The surface that this nanobody covers on small ubiquitin-related modifier (SUMO) consists of a β-strand, the helix beside it and the groove between them. Hydrophobic side chains line the groove, and lysines and arginine lie along its rim. The structures and effects described here are computed predictions, judged at the binding interface, and none has been measured.

Target sequence: MAEQKEEKPASTEHFSIKVKGQDGDEIVFKIKKTTPLKKLMNAYCNRQDVRFDALVFLYDGNRIQPDDTPDALGMEDNDEIDVMVHQVGGH

Starting binder sequence: QVQLVETGGGLVQAGGSLRLSCAASGNNVRFDIMGWFRQAPGKQRELVAAITSGGITNYADSVKGRFTISRDNTKGSVYLQMNSLKPEDTAVYYCAALRIIDPDLEIEYWGRGTQVTVSS

In silico complex, binder last:
Amino acid sequence: MAEQKEEKPASTEHFSIKVKGQDGDEIVFKIKKTTPLKKLMNAYCNRQDVRFDALVFLYDGNRIQPDDTPDALGMEDNDEIDVMVHQVGGH
Amino acid sequence: QVQLVETGGGLVQAGGSLRLSCAASGNNVRFDIMGWFRQAPGKQRELVAAITSGGITNYADSVKGRFTISRDNTKGSVYLQMNSLKPEDTAVYYCAALRIIDPDLEIEYWGRGTQVTVSS
């Protein structure tokens, strides 16, 4: 989903994914469709200052595996990833 | 947690001026690019102005010579000085920022917007 949505002159397509936390906060990542989602998941965890295994990332209710790519999951521009806390006792 | 907060919007007569401000709440996050977008009712959102951390600016043709973008890297804030305002500048103005993690991954930050209304 190329350059029409912003001025970037890149030959490689980035698209937007909205990552929604349980508190309703939303972070928009721009990522290539061939990039493993672990890169996005790591960046999110680092921003939240939590360990990678502390969170579960869901797309359409299904847990995202680290090596999944947006292409493999059939993601489209502005699709959403939901984030939940994964720890003993819930939140 | 980073939230962009816009201030400075309002109602102004044609020919007047407004200054929009936007700052990230609660931390010292460094942004690579900051800017302003606007969206009028029934129209697509459009870039108004953008500025890099090094001070390189980019303006929409419709605002060149009238609008000036600036930023304060110490405060992590961005400003839009809007002079010689016209009714066609009426829109919701959104602050935006970009943090580049690497060539494959970027984080976009958006404010909730501030209304600018220019009366004739």

Residues are numbered sequentially along each chain, without an antibody numbering scheme. In the starting design, the binder's third complementarity-determining loop, CDR3, runs along the target's strand from Val28 to Lys32 and approaches Lys39, Leu40 and Arg47 of the helix. Each mutant is made from the best design so far, called the reference, and compared with it. The starting design is the first reference.

With L105R, the predicted association of the binder with the target deteriorates. In the reference, the binder's Leu105 sits between strand and helix, against the target's Phe29, Ile31, Lys39 and Leu40. The mutant has no reliable pose, so its contacts are unknown. Arginine would, however, bring a positive charge into a hydrophobic site beside a lysine, which is a plausible reason for the loss. Leu105 stays.

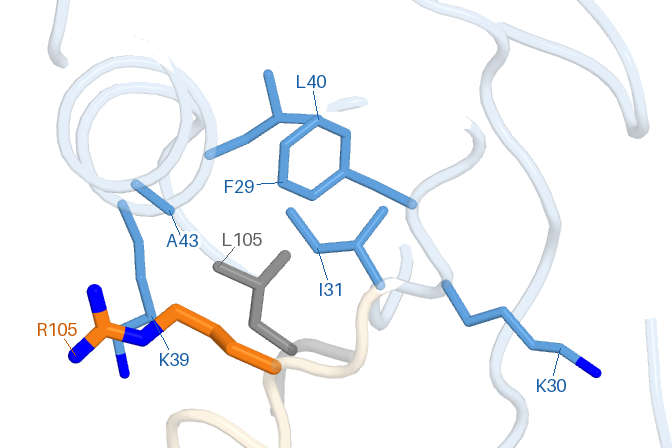
L105R laid onto the reference pose near the target's Phe29, Ile31, Lys39 and Leu40, with the old side chain gray, the new one orange and target residues blue. Dashes in these pictures mark polar contacts in a single prediction; the text counts only contacts that most of the models share.

Together, L105F and I107V leave the binder's modelled hold on the target looser than that of the reference. The binder's Leu105 and Ile107 both rest on the target's Phe29. Phenylalanine puts a rigid, larger ring at the first position, while valine shortens the second. Either could spoil the fit, but the mutant cannot be placed with confidence and the two effects cannot be separated. Neither mutation is kept.

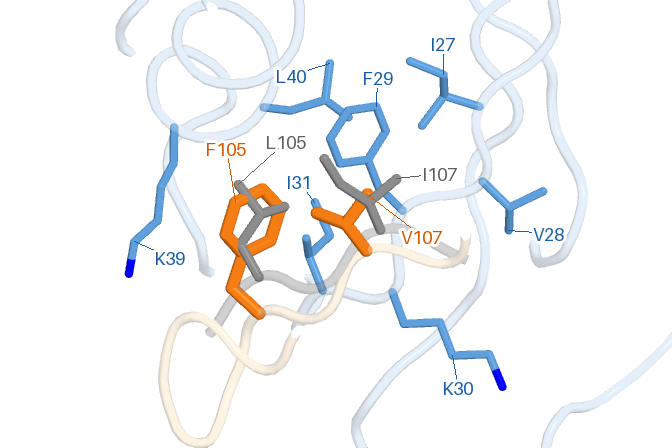
L105F and I107V beside the target's Ile27, Phe29, Ile31, Lys39 and Leu40.

Applied to the reference, D104A is predicted to disfavor binding. The binder's Asp104 lies against the target's Lys32 and Thr35, makes a backbone hydrogen bond with Lys32, and forms salt bridges with Lys32 and Lys39. Alanine could still supply the backbone bond, but it has no charge to offer the lysines. Their lost partner is the likely explanation, although the mutant gives no dependable pose to confirm it. Asp104 is retained.

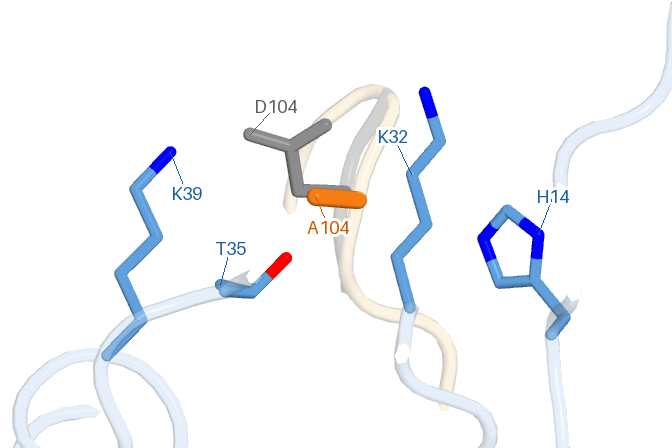
D104A with the target's His14, Lys32, Thr35 and Lys39.

Within the binder, the E106M change increases the computed affinity for the target. Glu106 forms a salt bridge with the target's Lys8 and a backbone hydrogen bond with Lys30. Methionine keeps the backbone bond and gives up the salt bridge, lying instead against His14 and Lys30. The pose shifts, and the binder's Leu98 comes to rest on the target's Pro9. An exposed salt bridge competes with water and is often worth little, so a flexible nonpolar side chain that covers a histidine ring and the hydrocarbon stem of a lysine may contribute more. This mutant becomes the reference.

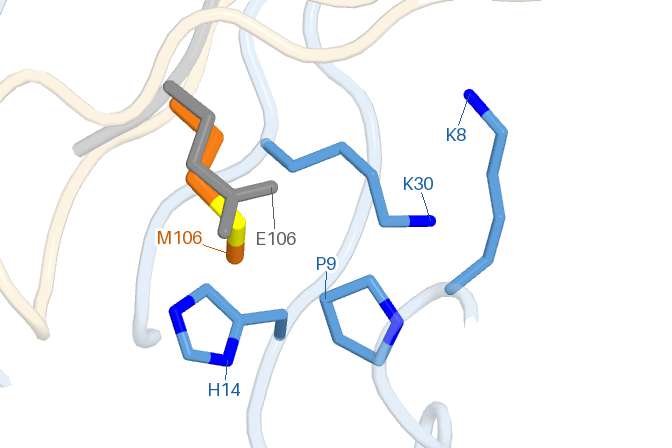
E106M among the target's Lys8, Pro9, His14 and Lys30.

The mutant carrying L105W and I107N is predicted to bind the target far worse. Tryptophan is much bulkier than the leucine that sits between the target's Phe29 and Leu40, and asparagine puts a polar amide where isoleucine meets Phe29. Crowding and the loss of nonpolar contact are both reasonable suspects, but no trustworthy pose emerges and neither mutation can be singled out. The reference is unchanged.

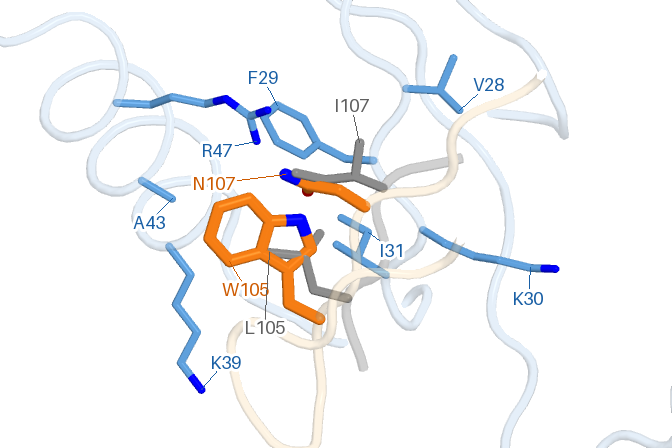
L105W and I107N near the target's Phe29, Ile31, Lys39, Ala43 and Arg47.

With L105F alone, the modelled association deteriorates sharply, and again the binder has no well-defined placement. Because Ile107 is intact, this loss belongs to position 105. Phenylalanine is as nonpolar as leucine, so hydrophobicity is evidently not enough. The site formed by the target's Phe29, Ile31, Lys39 and Leu40 probably selects for size and shape too, which agrees with the results for arginine and tryptophan. Leucine remains in place.

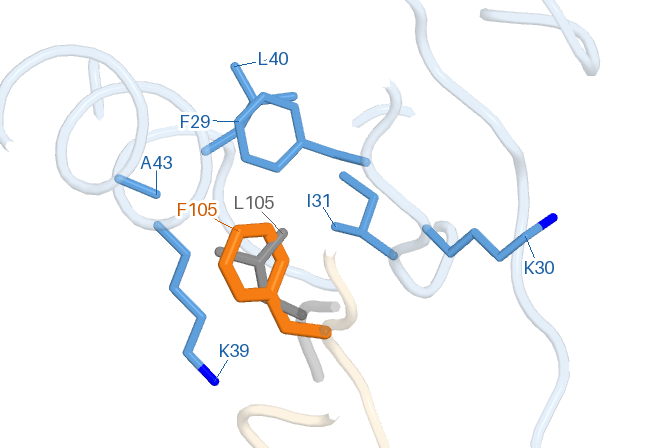
L105F with the target's Phe29, Ile31, Lys39, Leu40 and Ala43.

P103A leaves the predicted hold on the target about as it was. The binder's Pro103 hydrogen-bonds to the target's His14 through its backbone, and alanine does the same. The pose moves and the binder's Leu98 parts from the target's Pro9, at no evident cost. A contact made by the main chain can survive a change of side chain, and the proline ring appears dispensable here. With nothing gained, the reference keeps Pro103.

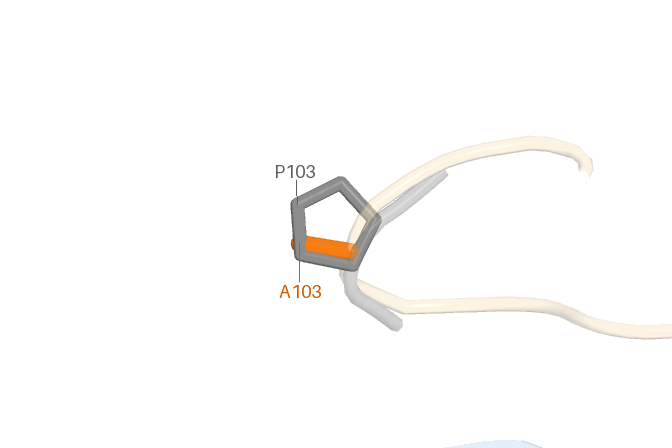
P103A, with no target residue close enough to be drawn.

Applied to the reference, T52S is computed to be roughly neutral for binding. Position 52 lies in the binder's CDR2, and neither threonine nor serine makes a persistent contact with the target. The pose shifts here too, and the binder's Leu98 again leaves the target's Pro9. That contact therefore seems to count for little, and is unlikely to be the main benefit of E106M. Thr52 stays.

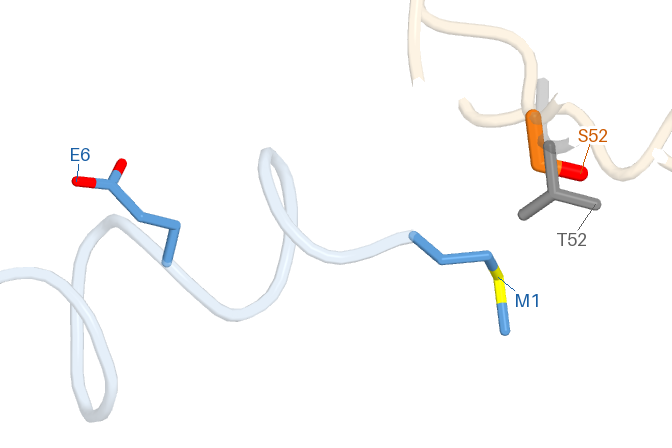
T52S with the target's Met1 and Glu6.

The A97S change makes little difference to the binder's predicted affinity. Ala97, at the base of CDR3, has no stable contact with the target, and serine acquires none. The added hydroxyl group finds no partner across the interface, so the mutation is not carried forward.

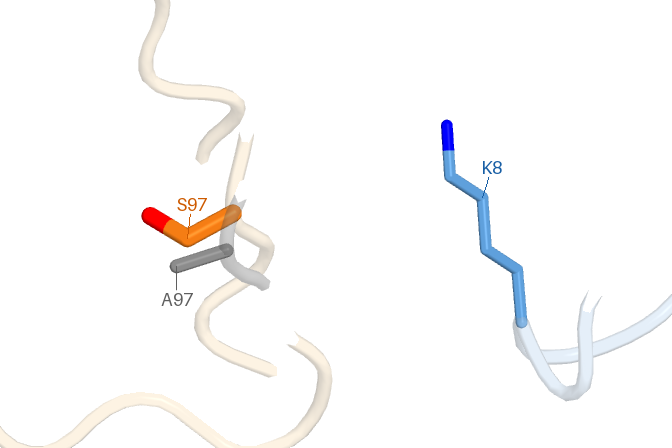
A97S with the target's Lys8.

The D104H mutant probably binds the target worse, according to the prediction. In a shifted pose, histidine preserves the backbone hydrogen bond with the target's Lys32 and still lies against Lys32 and Thr35, but the salt bridges with Lys32 and Lys39 disappear. This comparison is more informative than D104A, since the other contacts survive. Both results suggest that the negative charge is what makes the binder's Asp104 valuable, and it is kept.

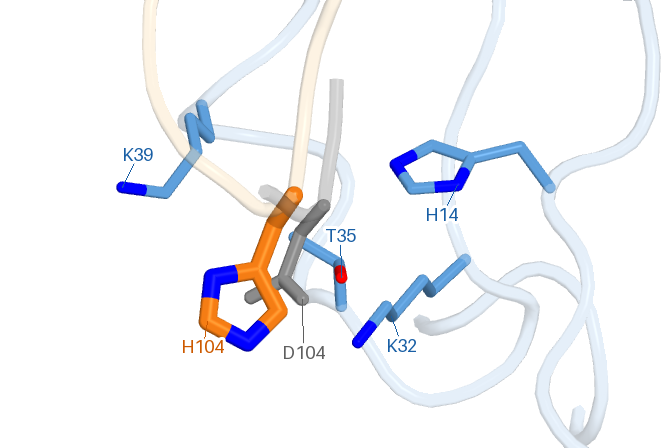
D104H beside the target's His14, Lys32, Thr35 and Lys39.

With R99L, the computed association improves. The binder's Arg99, in CDR3, stands close to the target's Arg47, putting like charges together. Leucine only grazes Arg47, so the gain probably owes more to relief of repulsion than to any contact of its own. As the pose adjusts, the binder's Ile107 gains contact with the target's Ile27, while Leu98 leaves Pro9. Removing an unfavorable neighbor may thus help another part of the loop to settle. This mutant, carrying E106M and R99L, is the new reference.

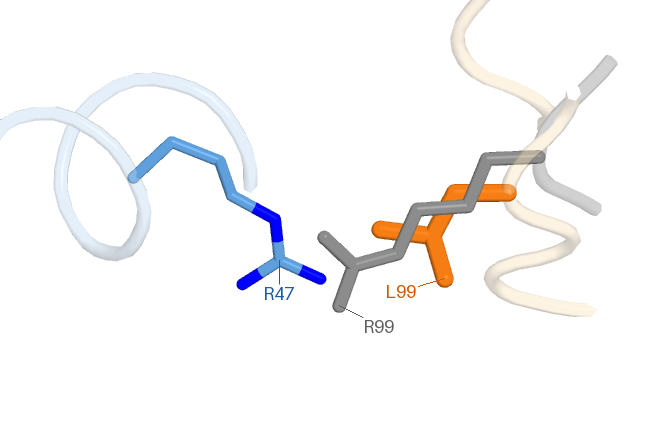
R99L next to the target's Arg47.

L98R and E108T together leave the modelled hold much looser. The binder's Leu98 only brushes the target's Ala2, whereas arginine, in an altered pose, brings its positive charge close to Lys30. Meanwhile, the binder's Glu108 had been lying against that same lysine and forming a salt bridge with it. Threonine loses both interactions and keeps only the backbone hydrogen bond with Val28. Lys30 therefore exchanges an attractive partner for a repulsive one, which could account for the large loss, though the share of each mutation is unknown. Both are discarded.

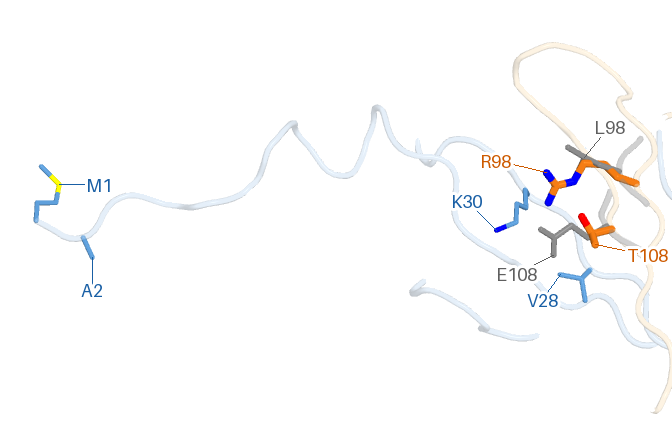
L98R and E108T with the target's Met1, Ala2, Val28 and Lys30.

Applied to the reference, I100V is essentially neutral for predicted binding. Although position 100 is within CDR3, neither isoleucine nor the shorter valine maintains contact with the target. A hydrogen bond between the binder's Gln1 and the target's Asp25 is lost without apparent penalty, suggesting that it is peripheral. Ile100 is retained.

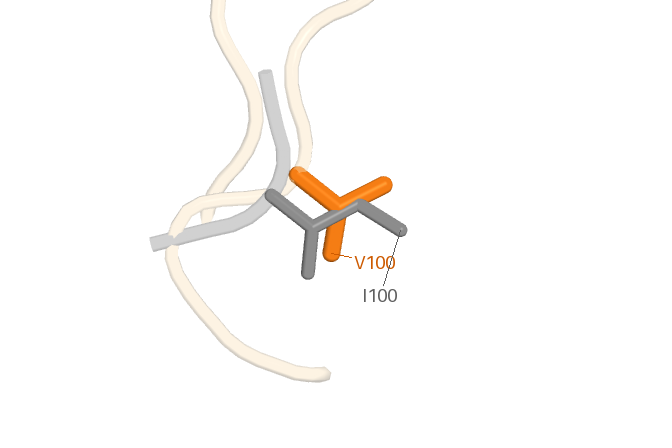
I100V, with no target residue near enough to appear.

Made together, D102S and Y109W increase the binder's computed affinity. The binder's Asp102 lies against the target's Lys39 and forms a salt bridge with it, while serine scarcely reaches that residue. Further along CDR3, Tyr109 has only a glancing contact with the target's Arg47 in the reference, but tryptophan rests against it. The pose shifts, and the bond from the binder's Gln1 to the target's Asp25 is lost.

A broad indole ring suits an arginine, offering both nonpolar surface and a possible cation–π interaction. It is tempting to credit the tryptophan, but neither mutation is tested alone. The pair does show that the salt bridge from position 102 can be given up in this setting. Both mutations enter the reference.

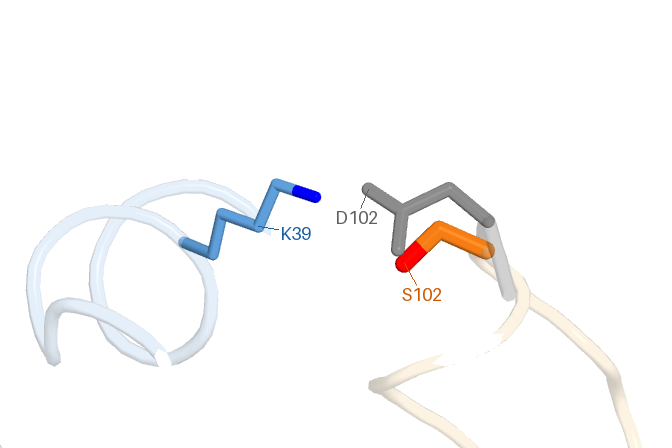
D102S beside the target's Lys39.

The I100V mutant of this new reference is expected to bind about equally well. The pose changes, yet position 100 still makes no lasting contact with the target as either residue. The same result in two backgrounds suggests that the extra methyl group of isoleucine matters little to the interface. The reference stands.

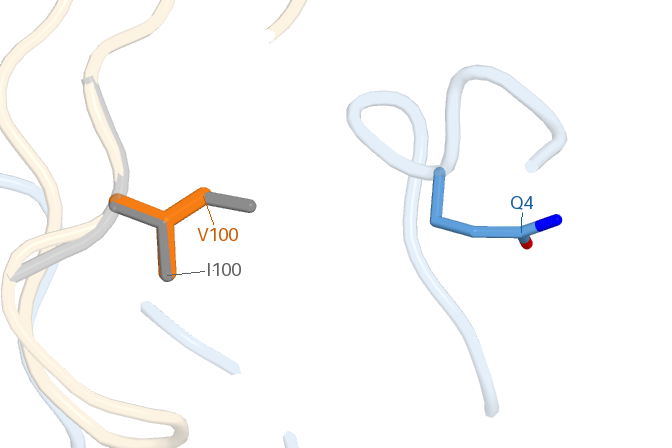
I100V with the target's Gln4.

With S102R and I107V, the predicted association deteriorates. The binder's Arg102 reaches the target's Lys39 and lies against it, but brings like charges together, and the salt bridge between the binder's Asp104 and Lys39 is lost. At position 107, isoleucine spans the target's Ile27, Phe29 and Arg47, whereas valine reaches only Phe29. Both repulsion and reduced packing may contribute, and neither mutation is adopted.

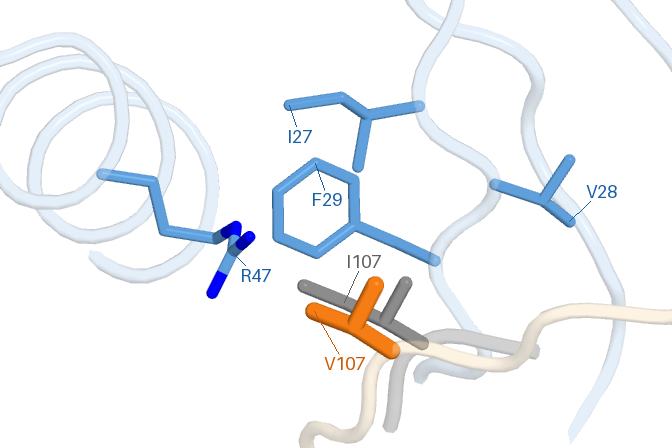
I107V with the target's Ile27, Val28, Phe29 and Arg47.

I101L leaves the modelled hold about where it was. The binder's Ile101 lightly touches the target's Ala43, and leucine lightly touches both Ala43 and Phe29, so neither isomer sits firmly in the groove. The pose shifts and the binder's Glu108 loses its salt bridge with the target's Lys30. The contacts do not explain why this costs so little, but the result cautions against blaming that bridge alone for the loss with L98R and E108T. Ile101 stays.

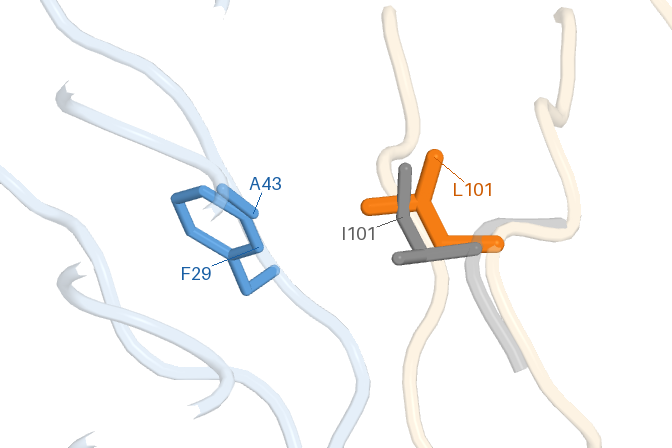
I101L near the target's Phe29 and Ala43.

The best design overall carries R99L, D102S, E106M and Y109W. It is predicted to bind far better than the starting design, with moderate confidence in the modelled interface.

Final binder sequence: QVQLVETGGGLVQAGGSLRLSCAASGNNVRFDIMGWFRQAPGKQRELVAAITSGGITNYADSVKGRFTISRDNTKGSVYLQMNSLKPEDTAVYYCAALLIISPDLMIEWWGRGTQVTVSS

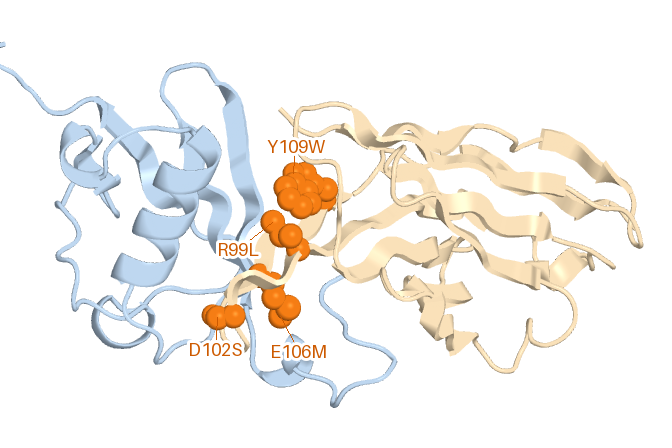
The whole final complex, with the target pale blue, the binder pale orange and the side chains that differ from the start as orange spheres.

Against this target, the predictions favor a CDR3 that follows the exposed strand, with backbone hydrogen bonds from binder positions 104, 106 and 108 to the target's Lys32, Lys30 and Val28. Its side chains should fill the groove without crowding it: leucine at 105 between Phe29, Ile31, Lys39 and Leu40, and isoleucine at 107 across Ile27, Phe29 and Arg47. On the rim, they favor aspartate at 104 facing Lys39 and the nonpolar methionine at 106 over His14 and Lys30. Glutamate at 108 beside Lys30 and tryptophan at 109 against Arg47 also belong to the favored design, though each is tested only alongside another mutation.

The predictions disfavor aromatic or positively charged residues at 105 and loss of the acid at 104. They also argue against arginine facing the target's basic rim, most clearly at 99 near Arg47, and more tentatively at 98 near Lys30 and 102 near Lys39. Conservative changes at 52, 97, 100 and 101, or alanine at 103, are expected to make little difference.